The starting design was a 64-residue minibinder with two helices joined by a loop, and modelling gave it no dependable position on its target. That target was a Mesangiospermae protein, the conserved oligomeric Golgi complex subunit 4 C-terminal domain-containing protein, possibly represented here by a single domain.

Target sequence: MSNGFKKALNVGLEQLVGIVTHRIRAILDSVATVSYDLSEAEYAENEVNDPWVQRLLHAVETNTGWLQPLMTANKYDSFVHLVIDFIVKRLEVIMMQKRFSQLGGLQLDRDVSALVSHFSGMT

Starting binder sequence: MRRLILRIKKRLLKIFFKVLRQVKKSDDEEIKKRLEEVLKRRFRAFREEERELEEEEEEEEEEE

Here is the predicted structure of the unmutated complex.
């Protein structure tokens, strides 16, 4: 178990990013099944809680937080930058293929706001 | 981090432009106006942040 962590500490920044992105890939790919063609009932149900956003953010924190005390602030910021960049690029591709209702557009605004707010606070 | 956040916002604007094109076929004018206001707000904020970053980069080049 601990040997995997020591190896991660000794590898380059991009290899650490690869490990983290591999661990969260399933959650990212599951976003392809999330619908933004929403009815009023579906939009109201999502108003309080959007589960995929919270699952993604939780997974990101779980897979990045353990590295924060092990890196300099500058190195950790660079690492987080690369992870977020991967996530957003993948999300963009997924979202560009979706169909949106008007309420889906409002839901997207909500989800994006939560993502950007969290990512901005991680550094 | 400011450049990363700006790139993120630029990518998200592409998605919002796509949403607005799809939604123009809707009959609900109130929700359409809300979506248009979201897009306007995000676009204006993006352009302002882009300008600020460009000014900072020019200042850095002048210091060299």
């Amino acid at each position: 178990m601990s040997n995997g962590f020591k190896k991660a500490l000794n590898v380059g920044l991009e290899q650490l990013v690869g490990i983290v992105t591999h661990r969260i890939r399933a959650i990212l790919d599951s976003v392809a099944t999330v619908s933004y063609d929403l009815s009023e009932a579906e939009y109201a149900e999502n108003e309080v809680n959007d589960p995929w956003v919270q699952r993604l953010l939780h997974a990101v924190e779980t897979n990045t937080g353990w590295l924060q005390p092990l890196m300099t602030a500058n190195k950790y910021d660079s690492f987080v930058h690369l992870v977020i960049d991967f996530i957003v690029k993948r999300l963009e591709v997924i979202m560009m293929q979706k169909r949106f209702s008007q309420l889906g557009g409002l839901q997207l605004d909500r989800d994006v706001s939560a993502l950007v707010s969290h990512f901005s606070g991680m550094t | 981090m400011r450049r990363l956040i700006l790139r993120i916002k630029k990518r998200l604007l592409k998605i919002f432009f796509k949403v607005l094109r799809q939604v123009k076929k809707s009959d609900d004018e109130e929700i359409k106006k809300r979506l248009e206001e979201v897009l306007k707000r995000r676009f204006r904020a993006f352009r302002e942040e882009e300008r600020e970053l460009e000014e900072e980069e020019e200042e850095e080049e002048e210091e060299e």

All structures and changes in binding described here were computed, not measured. Each design introduced mutations into the binder of the best design so far.

Design 1 combined p.Lys18Thr and p.Gln22Met in the first helix with p.Ser26Ala in the loop. None of the original residues had reliable contacts. Predicted binding was weaker, and the mutations were dropped. The binder still had no settled position, so contacts could not explain the loss.

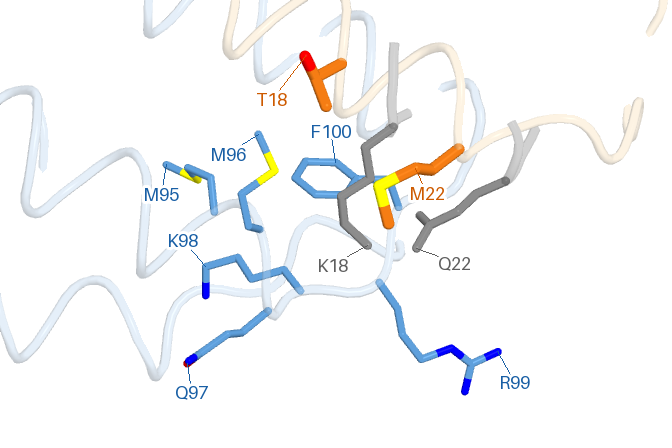
Binder mutations p.Lys18Thr and p.Gln22Met, with old side chains in gray, new ones in orange and target residues Met95 to Phe100 in blue. In every panel, a dashed line is a polar contact in that particular model; the text follows the consensus of the predictions, so the two can differ.

Design 2 used p.Phe16Tyr to add a hydroxyl to a first-helix ring whose partners were likewise unknown. Predicted affinity was essentially unchanged. Placement remained uncertain, and the starting design was retained.

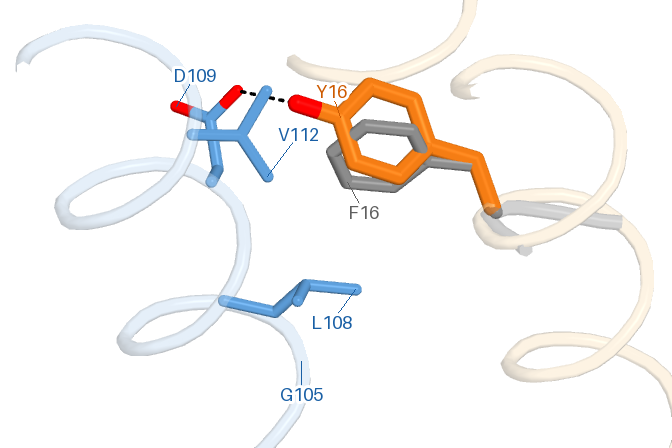
Binder mutation p.Phe16Tyr with target Gly105, Leu108, Asp109 and Val112.

Design 3 carried p.Leu12Phe, enlarging a first-helix residue that had no assignable contacts. The result was a predicted gain, and this became the best design so far. The binder now took a defined position, with Phe12 against target Val88, Val112 and Val116. The larger ring probably filled this hydrophobic patch well enough to anchor the helix.

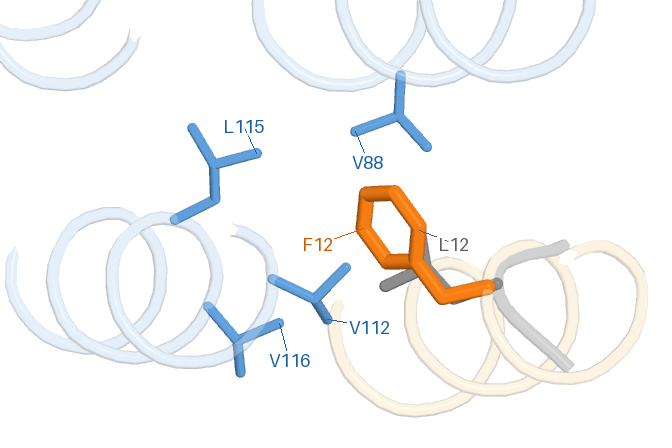
Binder mutation p.Leu12Phe with target Val88, Val112, Leu115 and Val116.

Design 4 altered the first helix with p.Leu4Met, p.Arg11Gln and p.Lys18Arg. Leu4 had touched target His81 and Ile84. Arg11 had lain along target Val88 and the like-charged Lys89, forming a salt bridge with Glu92, while Lys18 had touched target Met96 and hydrogen-bonded to the Lys98 backbone. Predicted affinity decreased, and the set was discarded. Met4 added target Asp85 to its contacts, Gln11 touched only target Glu92, and Arg18 bonded instead to the target Met96 backbone. Binder Ile5, Leu35 and Arg42 also lost contacts. Removing the salt bridge was a plausible cause, though it was not tested alone.

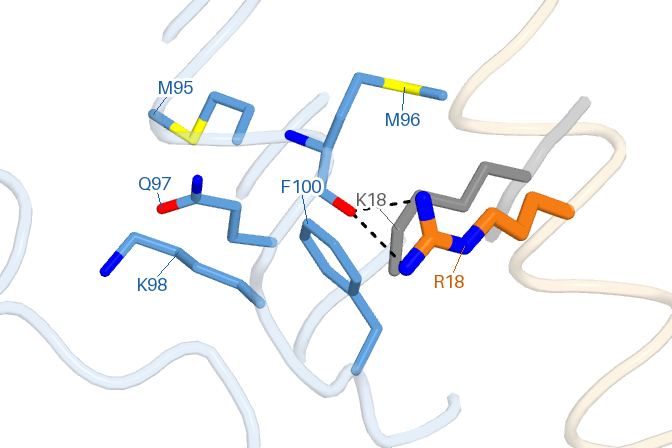
Binder mutation p.Lys18Arg with target Met96, Lys98 and neighbouring residues.

Design 5 joined p.Leu4Met to p.Asp28Ser in the loop and p.Arg42Tyr in the second helix. Leu4 had rested on target His81 and Ile84, and the Asp28 backbone had bonded to target Gln102. Arg42 had formed a salt bridge with target Asp109 and hydrogen bonds to its backbone and to Ser113. The combination was predicted to stabilize the complex and was carried forward. Met4 and Ser28 preserved the earlier contacts, while Tyr42 hydrogen-bonded to target Asp109 and leaned on Val112. Binder Lys14, Ile15 and Val19 gained contacts with target Met96, Phe100 and Gly105, respectively, although Phe12 left target Val88 and Val116. Tyrosine may have suited this partly polar, partly hydrophobic surface, but no single mutation could be credited.

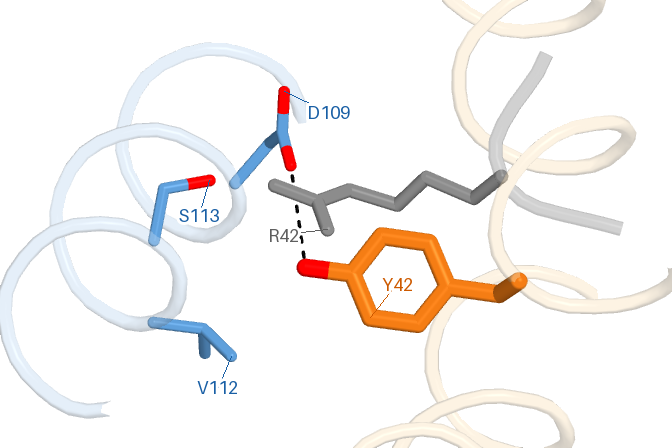
Binder mutation p.Arg42Tyr with target Asp109, Val112 and Ser113.

Design 6 introduced p.Ser28Ala where the loop backbone bonded to target Gln102. This brought a predicted loss, so serine stayed. Ala28 only grazed that glutamine, suggesting that the side chain influenced whether the loop presented its backbone for bonding.

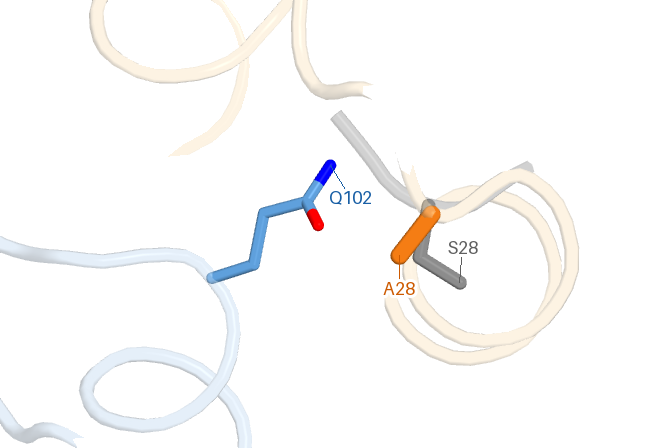
Binder mutation p.Ser28Ala with target Gln102.

Design 7 paired p.Lys9Arg with p.Phe16Asn in the first helix. Lys9 had scarcely reached target Val116, whereas Phe16 had packed against target Leu108 and Asp109. Predicted binding was far weaker, and the pair was rejected. The binder could no longer be placed reliably. Exchanging a packed ring for a small polar amide seemed the likelier cause, although the mutations were not separated.

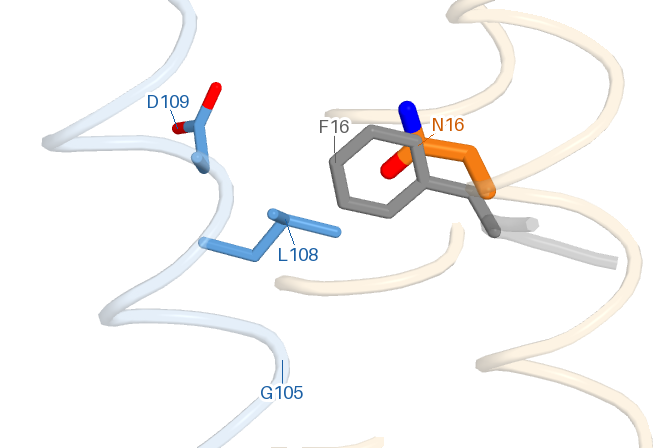
Binder mutation p.Phe16Asn with target Gly105, Leu108 and Asp109.

Design 8 contained p.Val23Ser in the loop and p.Val38Tyr in the second helix. These valines had touched target Gln102 and Asp109, respectively. Predicted affinity decreased sharply, and neither mutation was kept. No dependable arrangement emerged. Tyrosine may have been too bulky at position 38, but the loop change could also have contributed.

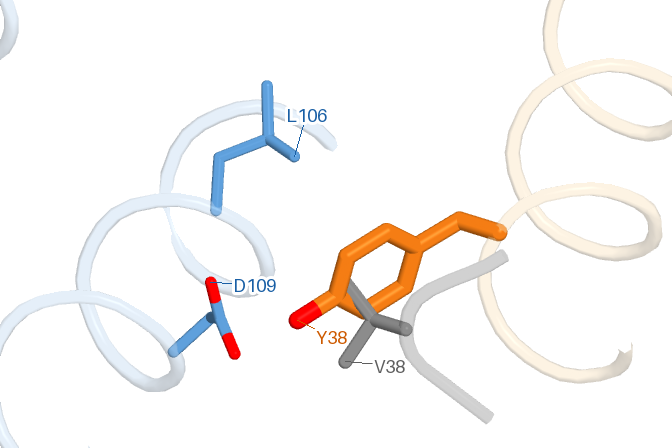
Binder mutation p.Val38Tyr with target Leu106 and Asp109.

In design 9, p.Ile8His replaced a first-helix residue that sat against target Val88. The mutation was expected to reduce affinity greatly and was dropped. His8 touched target Asp85 and Val88. Binder Phe12 and Lys18 gained packing, but Lys14 and Ile15 lost target Met96, and Ile15 also lost target Phe100. A polar ring probably fitted this hydrophobic site poorly and disturbed packing farther along the helix.

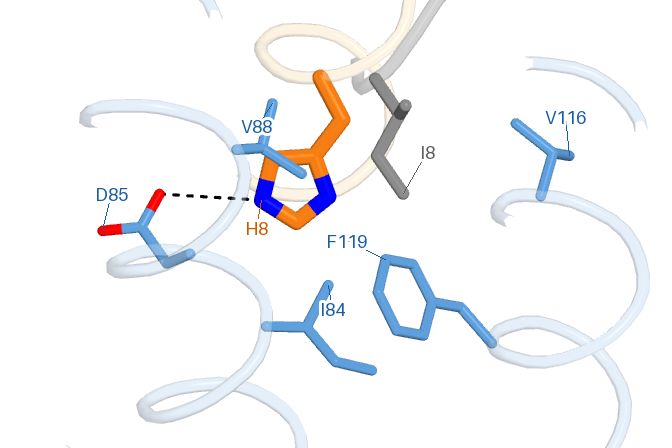
Binder mutation p.Ile8His with target Ile84, Asp85, Val88, Val116 and Phe119.

Design 10 combined the reversion p.Ser28Asp with p.Val38Phe. The Ser28 backbone had bonded to target Gln102, and Val38 had touched target Asp109. A large predicted loss ruled out the pair, and the binder's position became uncertain. Because Asp28 had earlier been compatible with a defined complex, suspicion again fell on an aromatic ring at position 38.

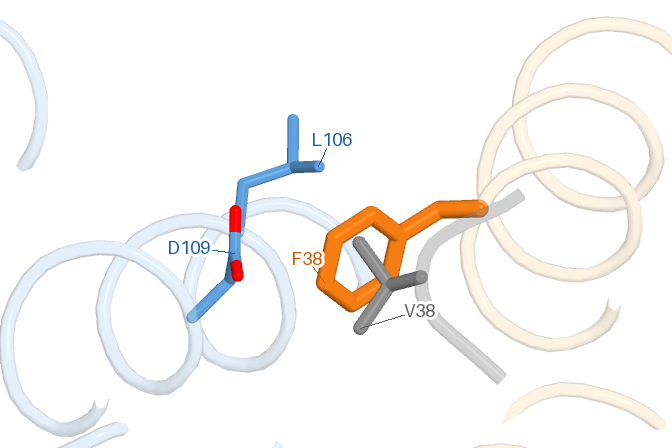
Binder mutation p.Val38Phe with target Leu106 and Asp109.

Design 11 placed p.Leu35Asp in the second helix, where leucine had covered target Gln102, Gly105 and Leu106. It was predicted to destabilize the complex severely, so leucine remained. Modelling found no reliable placement. Aspartate probably both removed hydrophobic packing and put a charge where burial was costly.

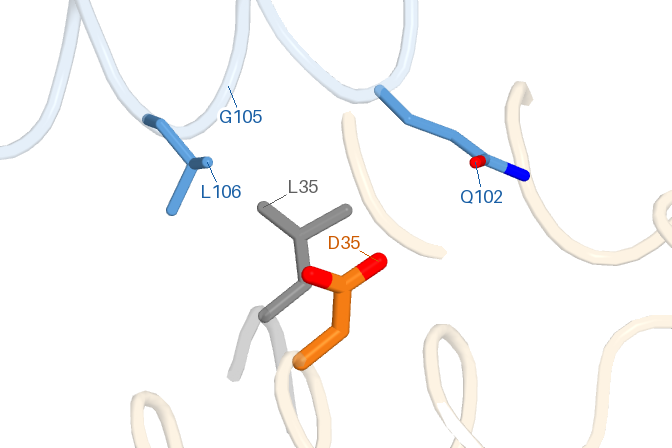
Binder mutation p.Leu35Asp with target Gln102, Gly105 and Leu106.

Design 12 used p.Asp27Glu to lengthen a loop residue that touched target Gln102. Predicted binding was weaker, and the mutation was set aside. Glu27 kept that contact and added a hydrogen bond to the glutamine's backbone, while binder Arg11 gained a salt bridge with target Asp85. Binder Val19, however, left target Gly105. These mixed changes did not clearly explain the result.

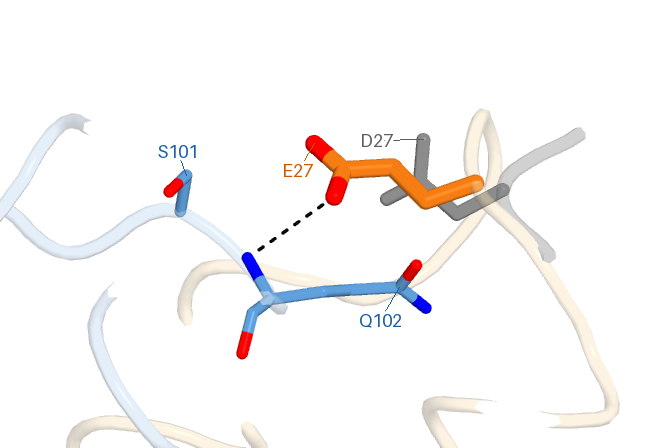
Binder mutation p.Asp27Glu with target Ser101 and Gln102.

Design 13 carried p.Met1Ser at the amino terminus and p.Val23Thr in the loop. Met1 had lain against target Ser120 and Thr123, and Val23 against target Gln102. Predicted affinity increased, making this the best design so far. Ser1 hydrogen-bonded to target His81 and, through its backbone, to target Thr123, which binder Met4 now also touched. Thr23 only brushed target Gln102. The terminal hydrogen bonds offered a likely explanation, although neither mutation was tested alone.

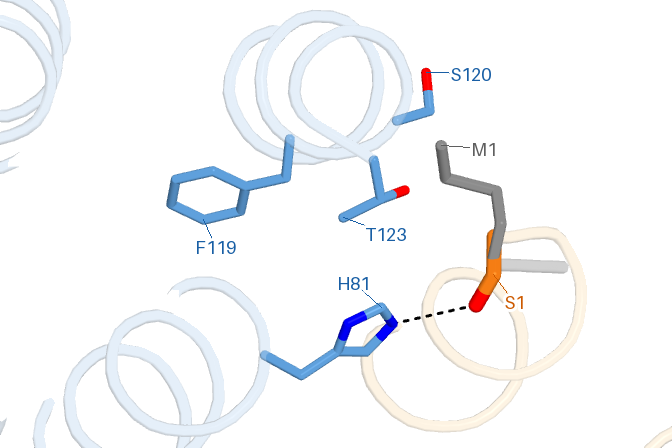
Binder mutation p.Met1Ser with target His81, Phe119, Ser120 and Thr123.

Design 14 introduced p.Ile31Tyr at a second-helix position that contacted target Gln102, Leu103 and Leu106. Predicted binding was about the same, and isoleucine was retained. Tyr31 kept those partners and also reached target Glu40 with a hydrogen bond. The site apparently had room for a ring, but the new bond may have offered little over bonding to water.

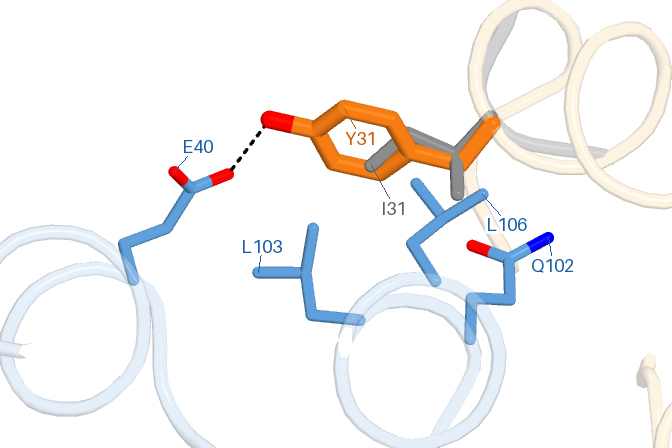
Binder mutation p.Ile31Tyr with target Glu40, Gln102, Leu103 and Leu106.

Design 15 applied p.Leu35Tyr to the leucine covering target Gln102, Gly105 and Leu106. It was expected to reduce affinity and was not adopted. Tyr35 touched the same residues, but binder Ser28 lost its bond to target Gln102, and binder Ile31 left target Leu106. Binder Arg34 bonded to target Tyr43 while approaching the like-charged target Arg110. Tyrosine seemed to preserve packing that aspartate could not, at the price of displacing its neighbours.

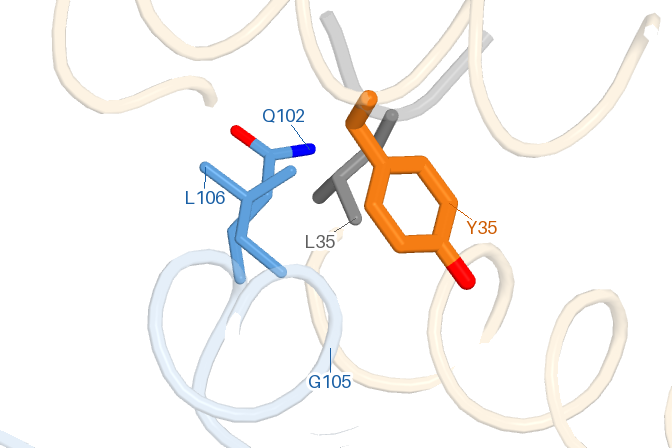
Binder mutation p.Leu35Tyr with target Gln102, Gly105 and Leu106.

Design 16 paired p.Ile5Val and p.Lys14Arg in the first helix. Ile5 had touched target Val116 and Ser120, while Lys14 had touched target Met96 and formed a salt bridge with Glu92. Predicted affinity hardly moved, and neither was carried forward. Val5 kept only target Val116, Arg14 kept only target Met96, and binder Met4 lost target Phe119. A new backbone bond from binder Ser1 to target Ser120, and packing of binder Ile8 against target Phe119, may have compensated.

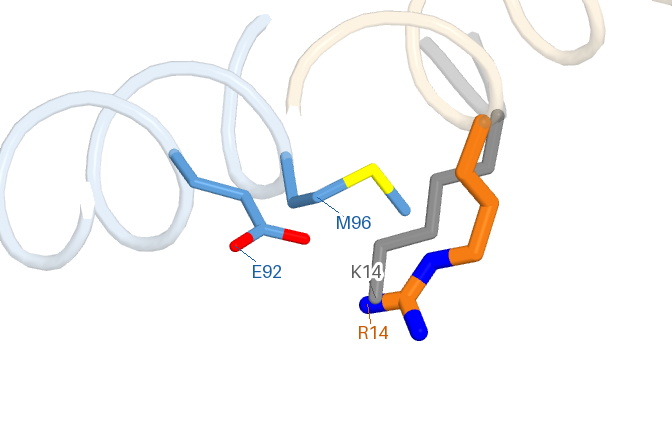
Binder mutation p.Lys14Arg with target Glu92 and Met96.

In design 17, p.Val38Ile enlarged the second-helix valine beside target Asp109. There was no appreciable predicted gain or loss, so valine stayed. Ile38 held the same contact, while binder Ser1 and Ile8 added contacts with target Ser120 and Phe119, respectively. The position appeared to tolerate a modest aliphatic extension, in contrast to the rings in designs 8 and 10.

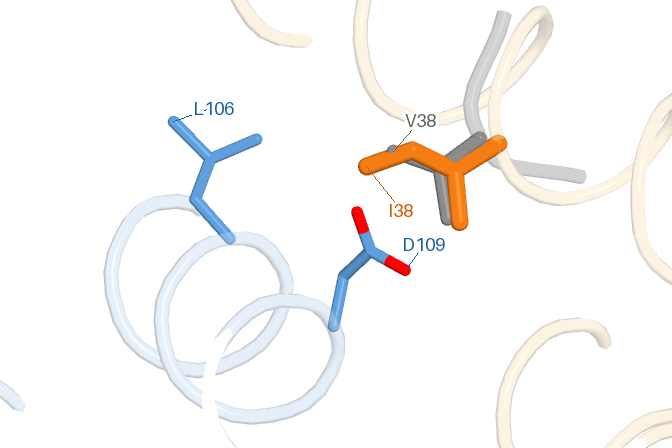
Binder mutation p.Val38Ile with target Leu106 and Asp109.

Design 18 combined p.Ile5Phe in the first helix, p.Asp27Ile in the loop and p.Arg34Tyr in the second helix. Ile5 had contacted target Val116 and Ser120, Asp27 target Gln102, and Arg34 target Leu106. Predicted binding was much weaker, and the set was rejected. The binder had no trustworthy position. Crowding by the new rings was possible, but no contacts were available to identify the cause.

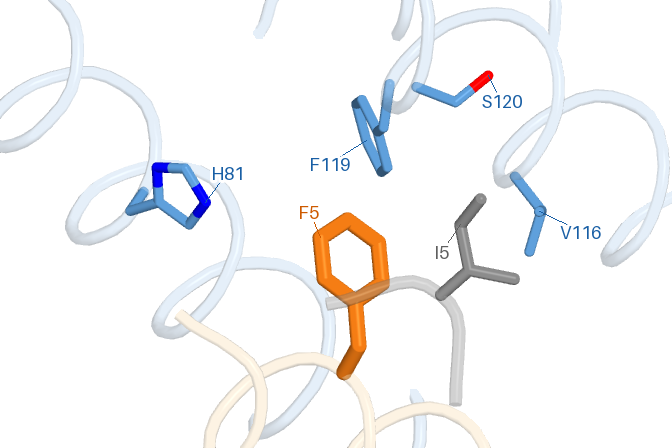
Binder mutation p.Ile5Phe, laid onto the earlier design's pose, with target His81, Val116, Phe119 and Ser120.

Design 13 was the best overall, with a confidently modelled interface and a large predicted gain over the start. It carried p.Met1Ser, p.Leu4Met, p.Leu12Phe, p.Val23Thr, p.Asp28Ser and p.Arg42Tyr.

Final binder sequence: SRRMILRIKKRFLKIFFKVLRQTKKSDSEEIKKRLEEVLKRYFRAFREEERELEEEEEEEEEEE

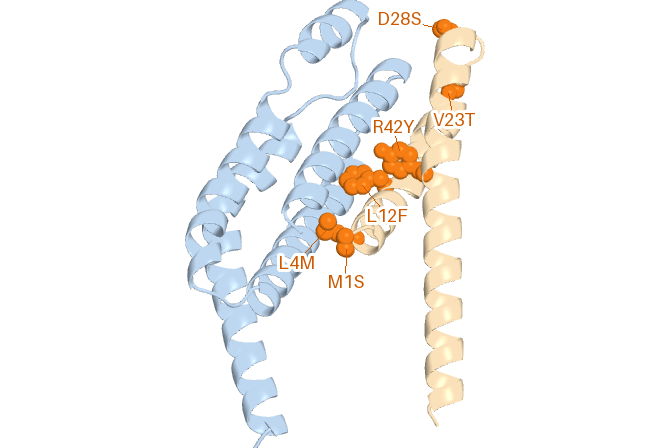
The whole final complex, with the target in pale blue, the binder in pale orange and side chains that differ from the start as orange spheres.

For this target, the predictions favored a continuous hydrophobic face on the binder's first helix. Met4, Ile5, Ile8, Phe12, Ile15, Phe16 and Val19 covered a target surface that included Ile84, Val88, Met96, Phe100, Leu108, Val112 and Val116. Phenylalanine at position 12 was the only improvement demonstrated by a lone mutation. Beside this face, basic binder residues Arg7, Arg11 and Lys14 paired with target Asp85 or Glu92, binder Lys18 bonded to the target backbone, and a small hydrogen-bonding residue appeared to suit position 1.

In the binder's loop and second helix, the predictions favored Asp27 and a backbone bond from position 28 to target Gln102, leucine at 35, and valine or isoleucine at 38, while position 31 accepted either isoleucine or tyrosine. Binder Arg41 and Tyr42 supplied polar partners for target Asp109. The predictions argued against polar or charged replacements at binder positions 8 and 35 and against tyrosine at 35. Less directly, they also disfavored losing the ring at 16 or adding one at 38. Extra hydrogen bonds alone did not reliably improve predicted affinity, especially when existing packing was disturbed.